Substitutions in an antibody Fv against a Bacillota 3-hydroxyacyl-CoA dehydrogenase

The target was a 3-hydroxyacyl-CoA dehydrogenase from Bacillota, or possibly one domain of it. The site was a helical stretch, largely hydrophobic on the contacted side, and the loop that followed it. All structures and binding outcomes here were computed, and none was measured.

Target sequence: MLRYDYPYNGKRYLANLNTGEIHDLLNEKPQCQINEIINFKMADTYTEALVTLGFHTSYLKPNGCHYCLPSEDKG

Starting Fv: VH: EVQLVQSGAEVKKPGESLKISCKGSGYSDTDYYTGWVRQMPGKGLEWMGIIDPEDSLIRYSPSFQGQVTISADKSISTAYLQWSSLKASDTAMYYCARGSVSKHFLGFWGQGTLVTVSS VL: DIQMTQSPSSLSASVGDRVTITCRASQSIGLVLNWYQQKPGKAPKLLIYAARTLQSGVPSRFSGSGSGTDFTLTISSLQPEDFATYYCQQLLNPPHTFGQGTKVEVK

Here is the predicted structure of the unmutated complex.
């Protein structure tokens, strides 16, 4: 279930600017620990999340969260 | 409908300063990144840089880093491209562009500002 | 930095022809690629975003394909208004480089 309150604003994807991990909040799991992520940007699409991540943290390797976005998990 | 209106054409001499503008208007209240693109006469598109209006973070192409300044005033939905000292090689068309489908995919383009720098 | 190489640099075609333009990235960019059309004296126009998704208002004869490093723009049946220069652009990492362009000219 999406998070509609600020700063999540009902957007589907969360790009963690500290780790490069991308979360799909439609598939959020407790193991994602979304509440512990402080430095992030929200996006409506996975592609937007990648662009945002690359713009802000070009040295971080994009990686899908093992729990909520396993199809993009690179290990 | 989002519209981008750029400042008018400029005729300048080498060594002069210049600041051109890109003002957005429309019904959208989404934050749009603004990019600047140079096109020299008869040449292709060159990405100059982009600014995120939310935190004012700027990324420049290496070719333009230190050569121009990108800035924004989000209170008036305006981005700027600025030179402290123009060269004849700066003669070109300059486009601004903003996101249309998302903040980053440049679907809205200004009409261009022709800058002519001649001695 | 990621370099984008378009091929061919120019081509001559007739109305009704199938036109194929390719763009190659120097490293994988996933699907993070746009295609633009530019006519003389006009600003570029976004045709396709995220490699394969047609921008609203763009005719269905335009399509994009590919992922990773190899991308293709296809015009299924060239129309008179399609004579223009086409550019790809990667947006995965700054600088968001453009390809050098492909000019489609009347044969």
């Amino acid at each position: 279930m999406l998070r509609y309150d600020y700063p999540y604003n009902g957007k589907r994807y969360l790009a963690n600017l500290n780790t490069g991990e991308i979360h799909d909040l439609l598939n959020e799991k407790p193991q994602c620990q979304i509440n512990e992520i402080i430095n992030f940007k929200m996006a409506d699409t996975y592609t937007e999340a990648l662009v945002t991540l690359g713009f802000h943290t070009s040295y971080l390797k994009p990686n899908g969260c093992h729990y909520c976005l396993p199809s993009e998990d690179k290990g | 409908e989002v519209q981008l209106v750029q400042s008018g054409a400029e005729v300048k001499k080498p060594g002069e300063s210049l600041k051109i503008s890109c003002k957005g208007s429309g019904y959208s209240d989404t934050d749009y990144y603004t990019g600047w693109v140079r096109q020299m006469p008869g040449k292709g598109l060159e990405w100059m840089g982009i600014i995120d209006p939310e935190d004012s973070l700027i990324r420049y192409s290496p070719s333009f880093q230190g050569q121009v300044t990108i800035s924004a005033d989000k209170s008036i939905s305006t981005a700027y491209l600025q030179w402290s000292s123009l060269k004849a090689s700066d003669t070109a068309m300059y486009y601004c562009a903003r996101g249309s489908v998302s903040k980053h995919f440049l679907g809205f383009w200004g009409q261009g500002t022709l800058v002519t720098v001649s001695s | 930095d990621i370099q984008m190489t378009q091929s061919p640099s120019s081509l001559s075609a007739s109305v009704g022809d199938r036109v194929t333009i390719t763009c190659r990235a120097s490293q994988s960019i996933g699907l993070v690629l746009n295609w633009y059309q530019q006519k003389p004296g006009k600003a570029p126009k976004l045709l396709i975003y995220a490699a394969r998704t047609l921008q609203s208002g763009v005719p269905s004869r335009f399509s994009g394909s590919g992922s990773g490093t190899d991308f293709t723009l296809t015009i299924s049946s060239l129309q008179p208004e399609d004579f223009a220069t086409y550019y790809c652009q990667q947006l995965l990492n700054p600088p968001h480089t453009f390809g050098q362009g492909t000019k489609v000219e009347v044969k």

Residues were numbered sequentially along each chain, not by an antibody convention. On the target, the helical part of the site ran from T47 to H56 and the loop continued to P62. In the starting model, heavy Y33, I50, D52, L57 and R59 and light P94 surrounded target F55, while CDR-H3 and light V32 and L91 covered the earlier turns of the helix. Each variant was built on, and compared with, the best design up to that point, called the parent sequence.

1. Heavy E54K/light L91Y. Heavy E54 in CDR-H2 had formed a salt bridge with target K41, and light L91 in CDR-L3 had packed on target V51. The predicted verdict for this variant was an equivalent binder, and the parent sequence stayed. Heavy K54 made no steady contact, light Y91 still covered V51, and light V32 came away from target T47 and L50. The salt bridge was probably dispensable, although the two substitutions could have offset each other.

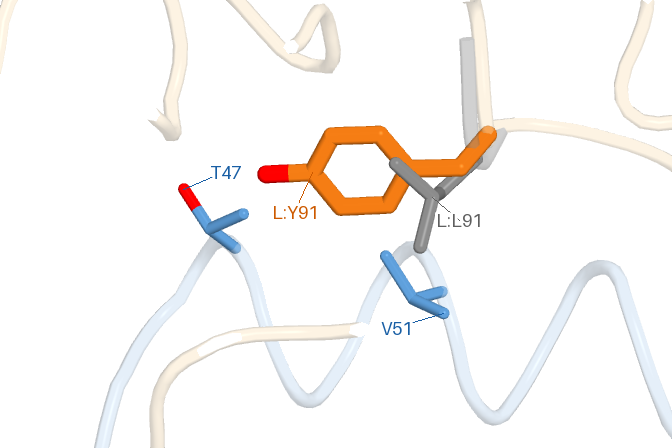
Light L91Y beside target T47 and V51, with the old side chain in gray, the new one in orange and target residues in blue. Dashes in these pictures mark polar contacts in a single prediction; the discussion ignores those that don't recur across predictions.

2. Heavy D52V/F105I. D52 in CDR-H2 had packed on target F55 and hydrogen-bonded to target H56, while F105 in CDR-H3 had rested on target T47. The change seemed to hurt predicted binding and was dropped. V52 only grazed F55, and I105 had no steady partner. Heavy D55 gained contact with H56 and light H96 with F55, but the K41 salt bridge went, as did the packing of heavy R59 on F55 and light V32 on T47. Valine cannot replace aspartate as a hydrogen-bond acceptor, which may have contributed, but neither substitution was tried alone.

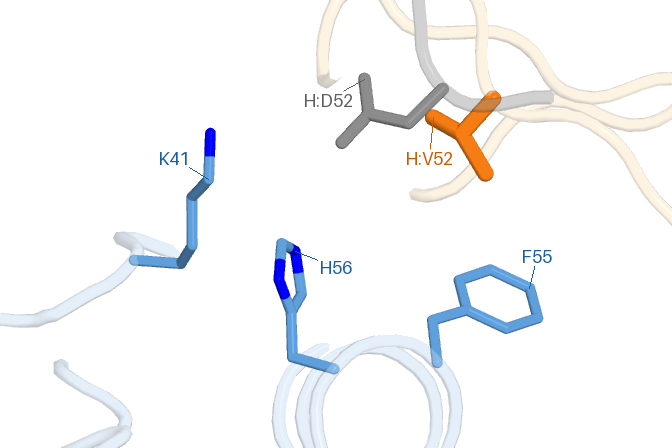
Heavy D52V with target K41, F55 and H56.

3. Heavy K103V with light L91A/L92I/P94G. Heavy K103 had brushed target E48. In CDR-L3, L91 had packed on target V51, L92 had lightly touched target L50, V51 and G54, and P94 had packed on target F55. With these substitutions, the Fv ranked far below the parent sequence in predicted binding and was discarded. No reliable pose emerged. Alanine and glycine offer little hydrophobic surface, and glycine loosens a loop that proline restrains, so a weakened CDR-L3 was one possible explanation.

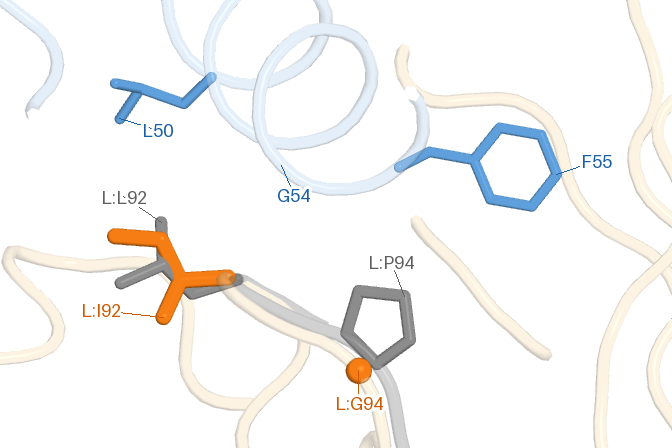
Light L92I/P94G with target L50, G54 and F55.

4. Heavy Y33R/D52F. Y33 in CDR-H1 and D52 in CDR-H2 had each packed on target F55 and hydrogen-bonded to target H56. The computed verdict was a severely impaired binder, which was not kept. The complex could not be modelled with confidence. A positive charge and a bulky ring introduced together may have disrupted the pocket around F55, though their separate effects remained unknown.

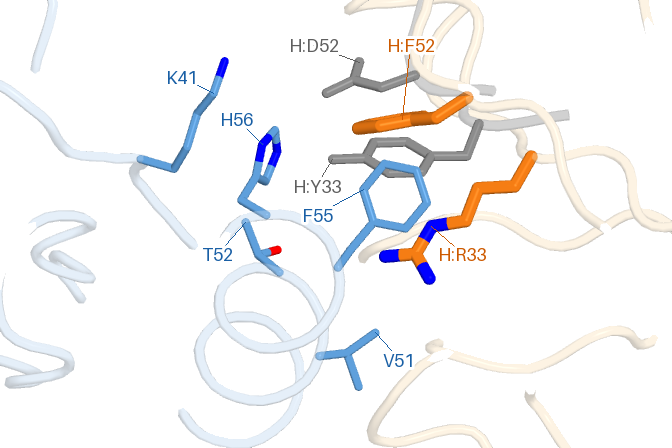
Heavy Y33R/D52F with target K41, V51, T52, F55 and H56.

5. Light N93S/P94M. In CDR-L3, N93 had grazed target G54 and S58, and P94 had lain against target F55. The change appeared to hurt predicted binding badly, and the parent sequence stayed. There was no dependable pose to inspect. Long, flexible methionine might have fitted poorly where compact proline had been, but the serine could not be excluded as a cause.

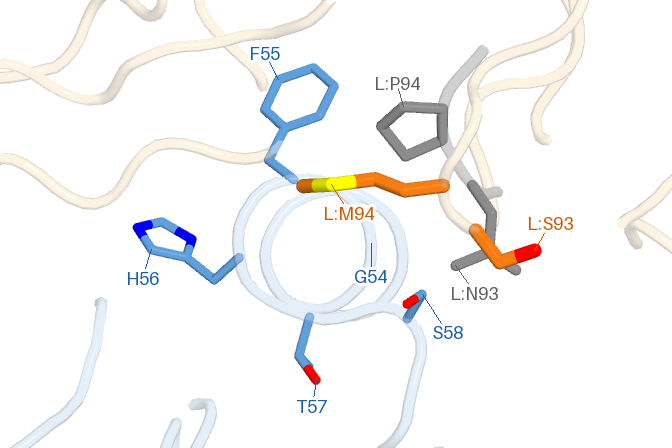
Light N93S/P94M with target residues G54 through S58.

6. Light N93R. The asparagine had made only glancing contact with target G54 and S58, where the helix gave way to the loop. With N93R, the Fv ranked alongside the parent sequence in predicted binding and did not replace it. R93 just reached G54. The position apparently had room for a long, charged side chain, which in this setting found little to hold.

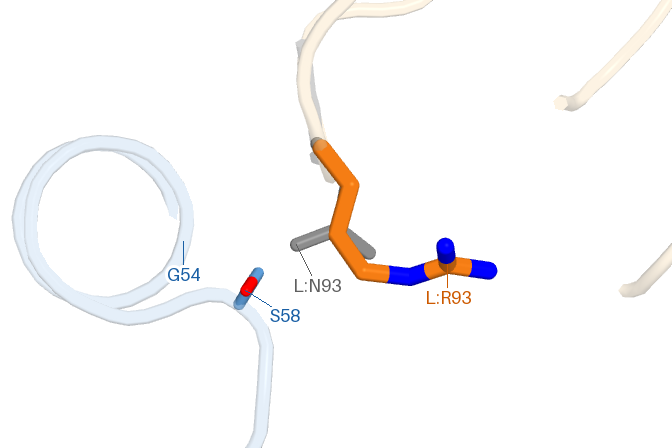
Light N93R with target G54 and S58.

7. Heavy I50A/D55N/S102R with light P94G. Heavy I50 and light P94 had both packed on target F55, heavy D55 had brushed target K41 and H56, and heavy S102 had packed on target E48. The predicted verdict was a greatly impaired binder, and it was set aside. No credible pose was obtained. Arginine near E48 might have offered a salt bridge, but trimming the side chains on both sides of F55 could have outweighed any such gain. As in variant 3, P94G was only one suspect among several.

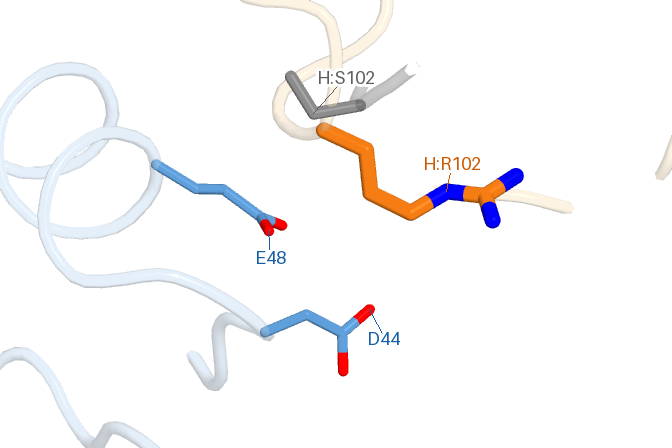
Heavy S102R with target D44 and E48.

8. Heavy D55G. This CDR-H2 aspartate had only skimmed target K41 and H56. The change seemed to do nothing to predicted binding and was not carried forward. G55 made no steady contact, the salt bridge from heavy E54 to K41 disappeared, and light V32 left target T47. Together with variant 1, this suggested that the K41 edge of the site contributed little.

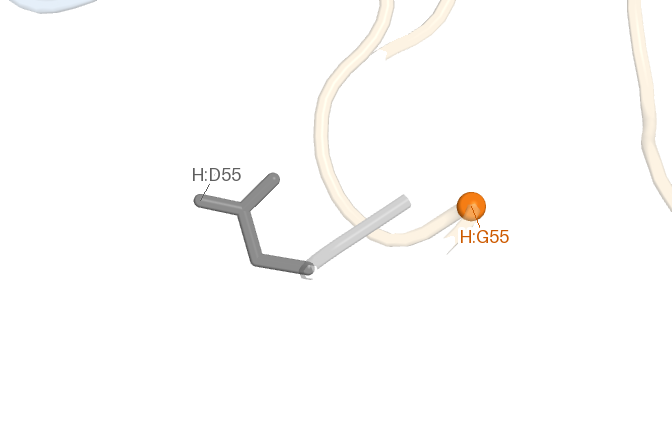
Heavy D55G, with the old binder laid onto the new pose and no target residue near enough to draw.

9. Heavy H104L/light N93R. Heavy H104 in CDR-H3 had packed on target V51 and T52 and hydrogen-bonded to T52, while light N93 had grazed target G54 and S58. With this pair, the Fv ranked above the parent sequence in predicted binding and took its place. Heavy L104 packed on V51 without the hydrogen bond, light R93 settled on G54, and light V32 lost target T47 and L50. Since N93R alone had been neutral, the gain probably came from the leucine or from the combination. A nonpolar side chain may have suited V51 better than histidine, which is costlier to remove from water.

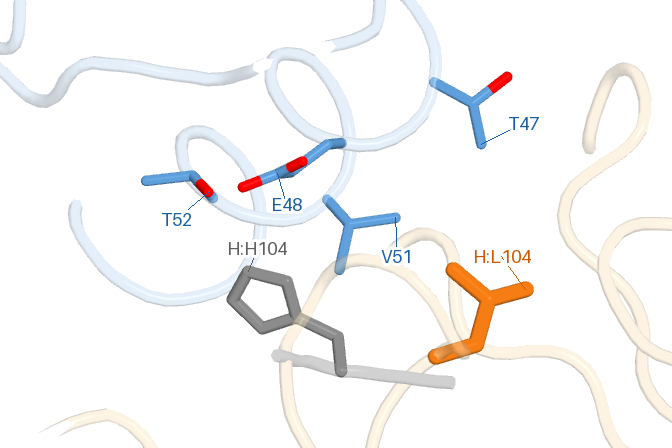
Heavy H104L with target T47, E48, V51 and T52.

10. Heavy R59T. R59 in CDR-H2 had packed on target F55 and hydrogen-bonded to the backbone of target F55 and H56. The modelled verdict was an impaired binder, so arginine stayed. T59 kept only the bond to the F55 backbone. Heavy L57 also lost its packing on F55, and a new salt bridge from heavy D55 to target K41 did not compensate. Threonine was probably too short to cover the ring while reaching both backbone groups.

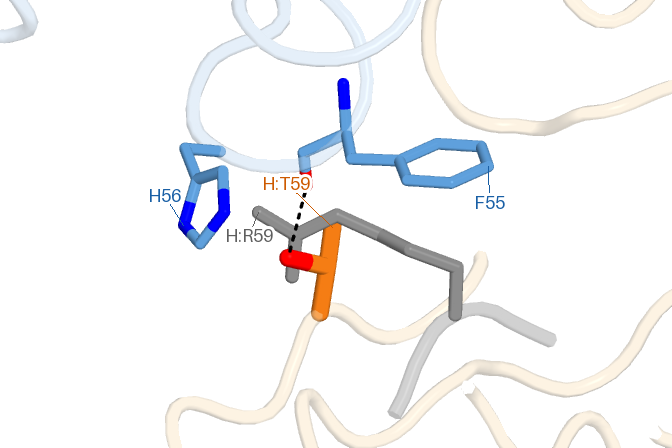
Heavy R59T with target F55 and H56.

11. Light H96Y. This CDR-L3 histidine had made no steady contact with the target. The change seemed to help predicted binding, and the variant became the parent sequence. Y96 touched target G54 and F55 only lightly, while light R93 gained packing on target S58. The larger ring may have filled space near F55 or supported the loop, though such faint contacts did not fully explain the gain.

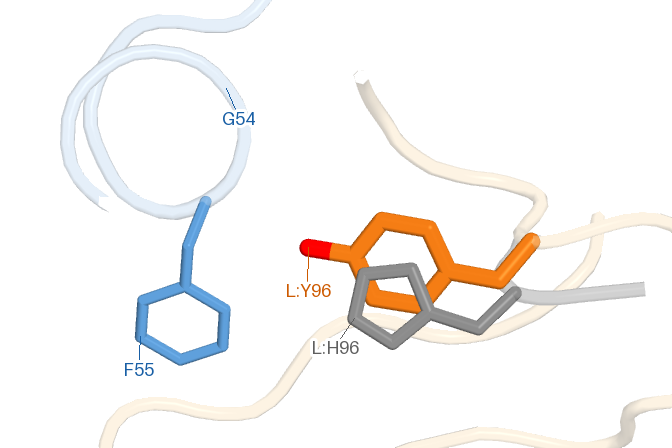
Light H96Y with target G54 and F55.

12. Light L92V/P94V. L92 had brushed target L50, V51 and G54, and P94 had packed on target F55. With both valines, the Fv ranked below the parent sequence in predicted binding, and the variant was dropped. V92 grazed L50 and G54, while V94 lost F55 and only skimmed G54 and target S58. Light R93 no longer packed on G54, nor heavy S102 on target E48. CDR-L3 appeared to sit less snugly against the end of the helix.

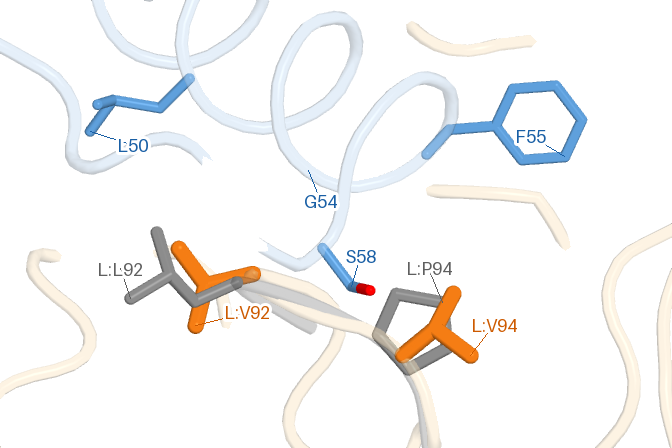
Light L92V/P94V with target L50, G54, F55 and S58.

13. Heavy Y33L with light G30D/L92V/P94V. Heavy Y33 and light P94 had packed on target F55, light G30 in CDR-L1 had lacked a steady contact, and light L92 had grazed target L50, V51 and G54. The predicted verdict was an improved binder, adopted as the parent sequence. Heavy L33 kept the F55 packing, and light V92 remained peripheral. Light D30 hydrogen-bonded to target T47 and packed on L50. Light V94 packed on F55 and made a backbone-to-backbone hydrogen bond with G54, plausibly through the amide hydrogen that proline lacks. Light R93 gained bonds to the backbone of target S58 and L60, heavy L104 reached T47, and heavy V101 left target E48. The same valines had hurt in variant 12, so Y33L, G30D or both presumably allowed a different seating on the helix.

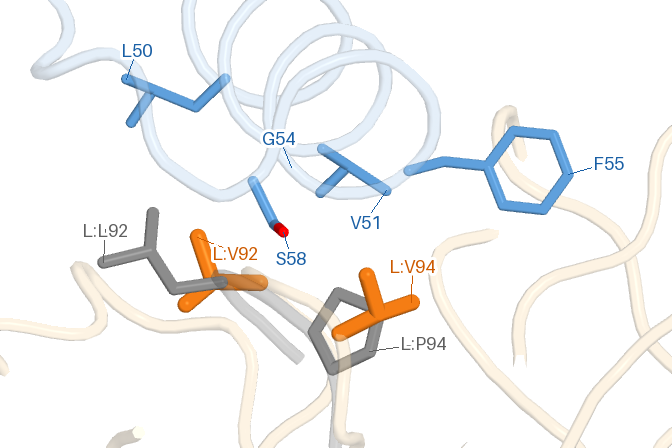
Light L92V/P94V with target L50, V51, G54, F55 and S58.

14. Heavy F105R. In this parent sequence, F105 in CDR-H3 no longer had a steady target contact. The change seemed to leave predicted binding where it was and was not kept. R105 found no steady partner either. The position probably lay outside the interface by then, which would explain its tolerance of such different chemistry.

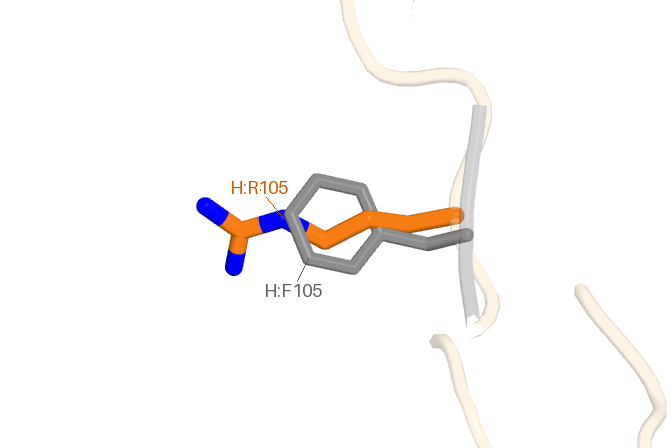
Heavy F105R, with no target residue close enough to draw.

15. Heavy V101A/L104Y/L106G with light D30G. In CDR-H3, V101 had packed on target V51, L104 had packed on target T47 and V51, and L106 had made no steady contact. Light D30 had hydrogen-bonded to T47 and packed on target L50. With these substitutions, the Fv ranked far below the parent sequence in predicted binding and was discarded. No trustworthy pose resulted. Altering the cover over V51 while removing the bond to T47 may have released that end of the helix, but no single substitution could be blamed.

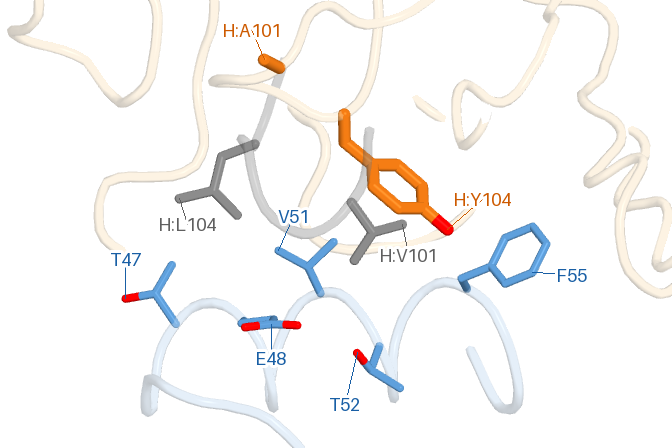
Heavy V101A/L104Y, laid onto the earlier design's pose, with target T47, E48, V51, T52 and F55.

The best design overall was variant 13, carrying heavy Y33L/H104L and light G30D/L92V/N93R/P94V/H96Y. It ranked far above the start in predicted binding, and its modelled interface was moderately confident.

Final Fv: VH: EVQLVQSGAEVKKPGESLKISCKGSGYSDTDYLTGWVRQMPGKGLEWMGIIDPEDSLIRYSPSFQGQVTISADKSISTAYLQWSSLKASDTAMYYCARGSVSKLFLGFWGQGTLVTVSS VL: DIQMTQSPSSLSASVGDRVTITCRASQSIDLVLNWYQQKPGKAPKLLIYAARTLQSGVPSRFSGSGSGTDFTLTISSLQPEDFATYYCQQLVRVPYTFGQGTKVEVK

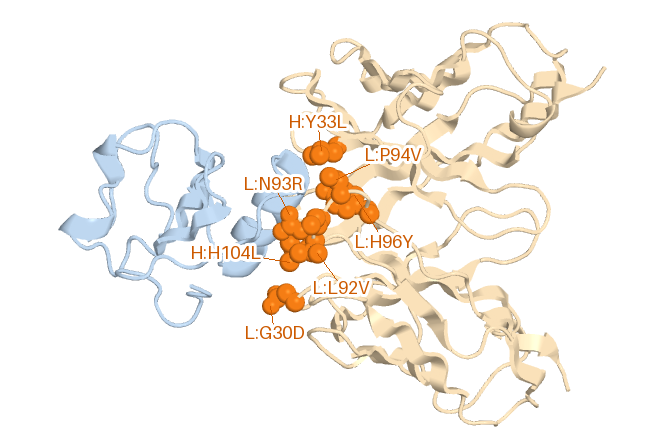
The final complex, with the target in pale blue, the binder in pale orange and side chains that differ from the start as orange spheres.

The predictions favored a close, mostly nonpolar enclosure of target F55, provided by heavy L33, I50, D52, L57 and R59 and light V94. Target V51 was a second hydrophobic anchor, covered by the aliphatic side chains of heavy V101 and L104 and light V32. Tyrosine was preferred to histidine at light 96, near F55.

Around this core, the favored design placed hydrogen bonds at both ends of the helix. Light D30 accepted one from target T47. Long arginines at heavy 59 and light 93 reached the target backbone at F55 and H56 and at S58 and L60, respectively, and the light 94 backbone paired with target G54. The valines at light 92 and 94 were favored only in company with heavy Y33L/light G30D.

The predictions argued against shortening heavy R59, and against combinations that stripped or crowded the side chains around target F55 and V51. Salt bridges to target K41 and a positive charge at heavy 105 offered little expected benefit.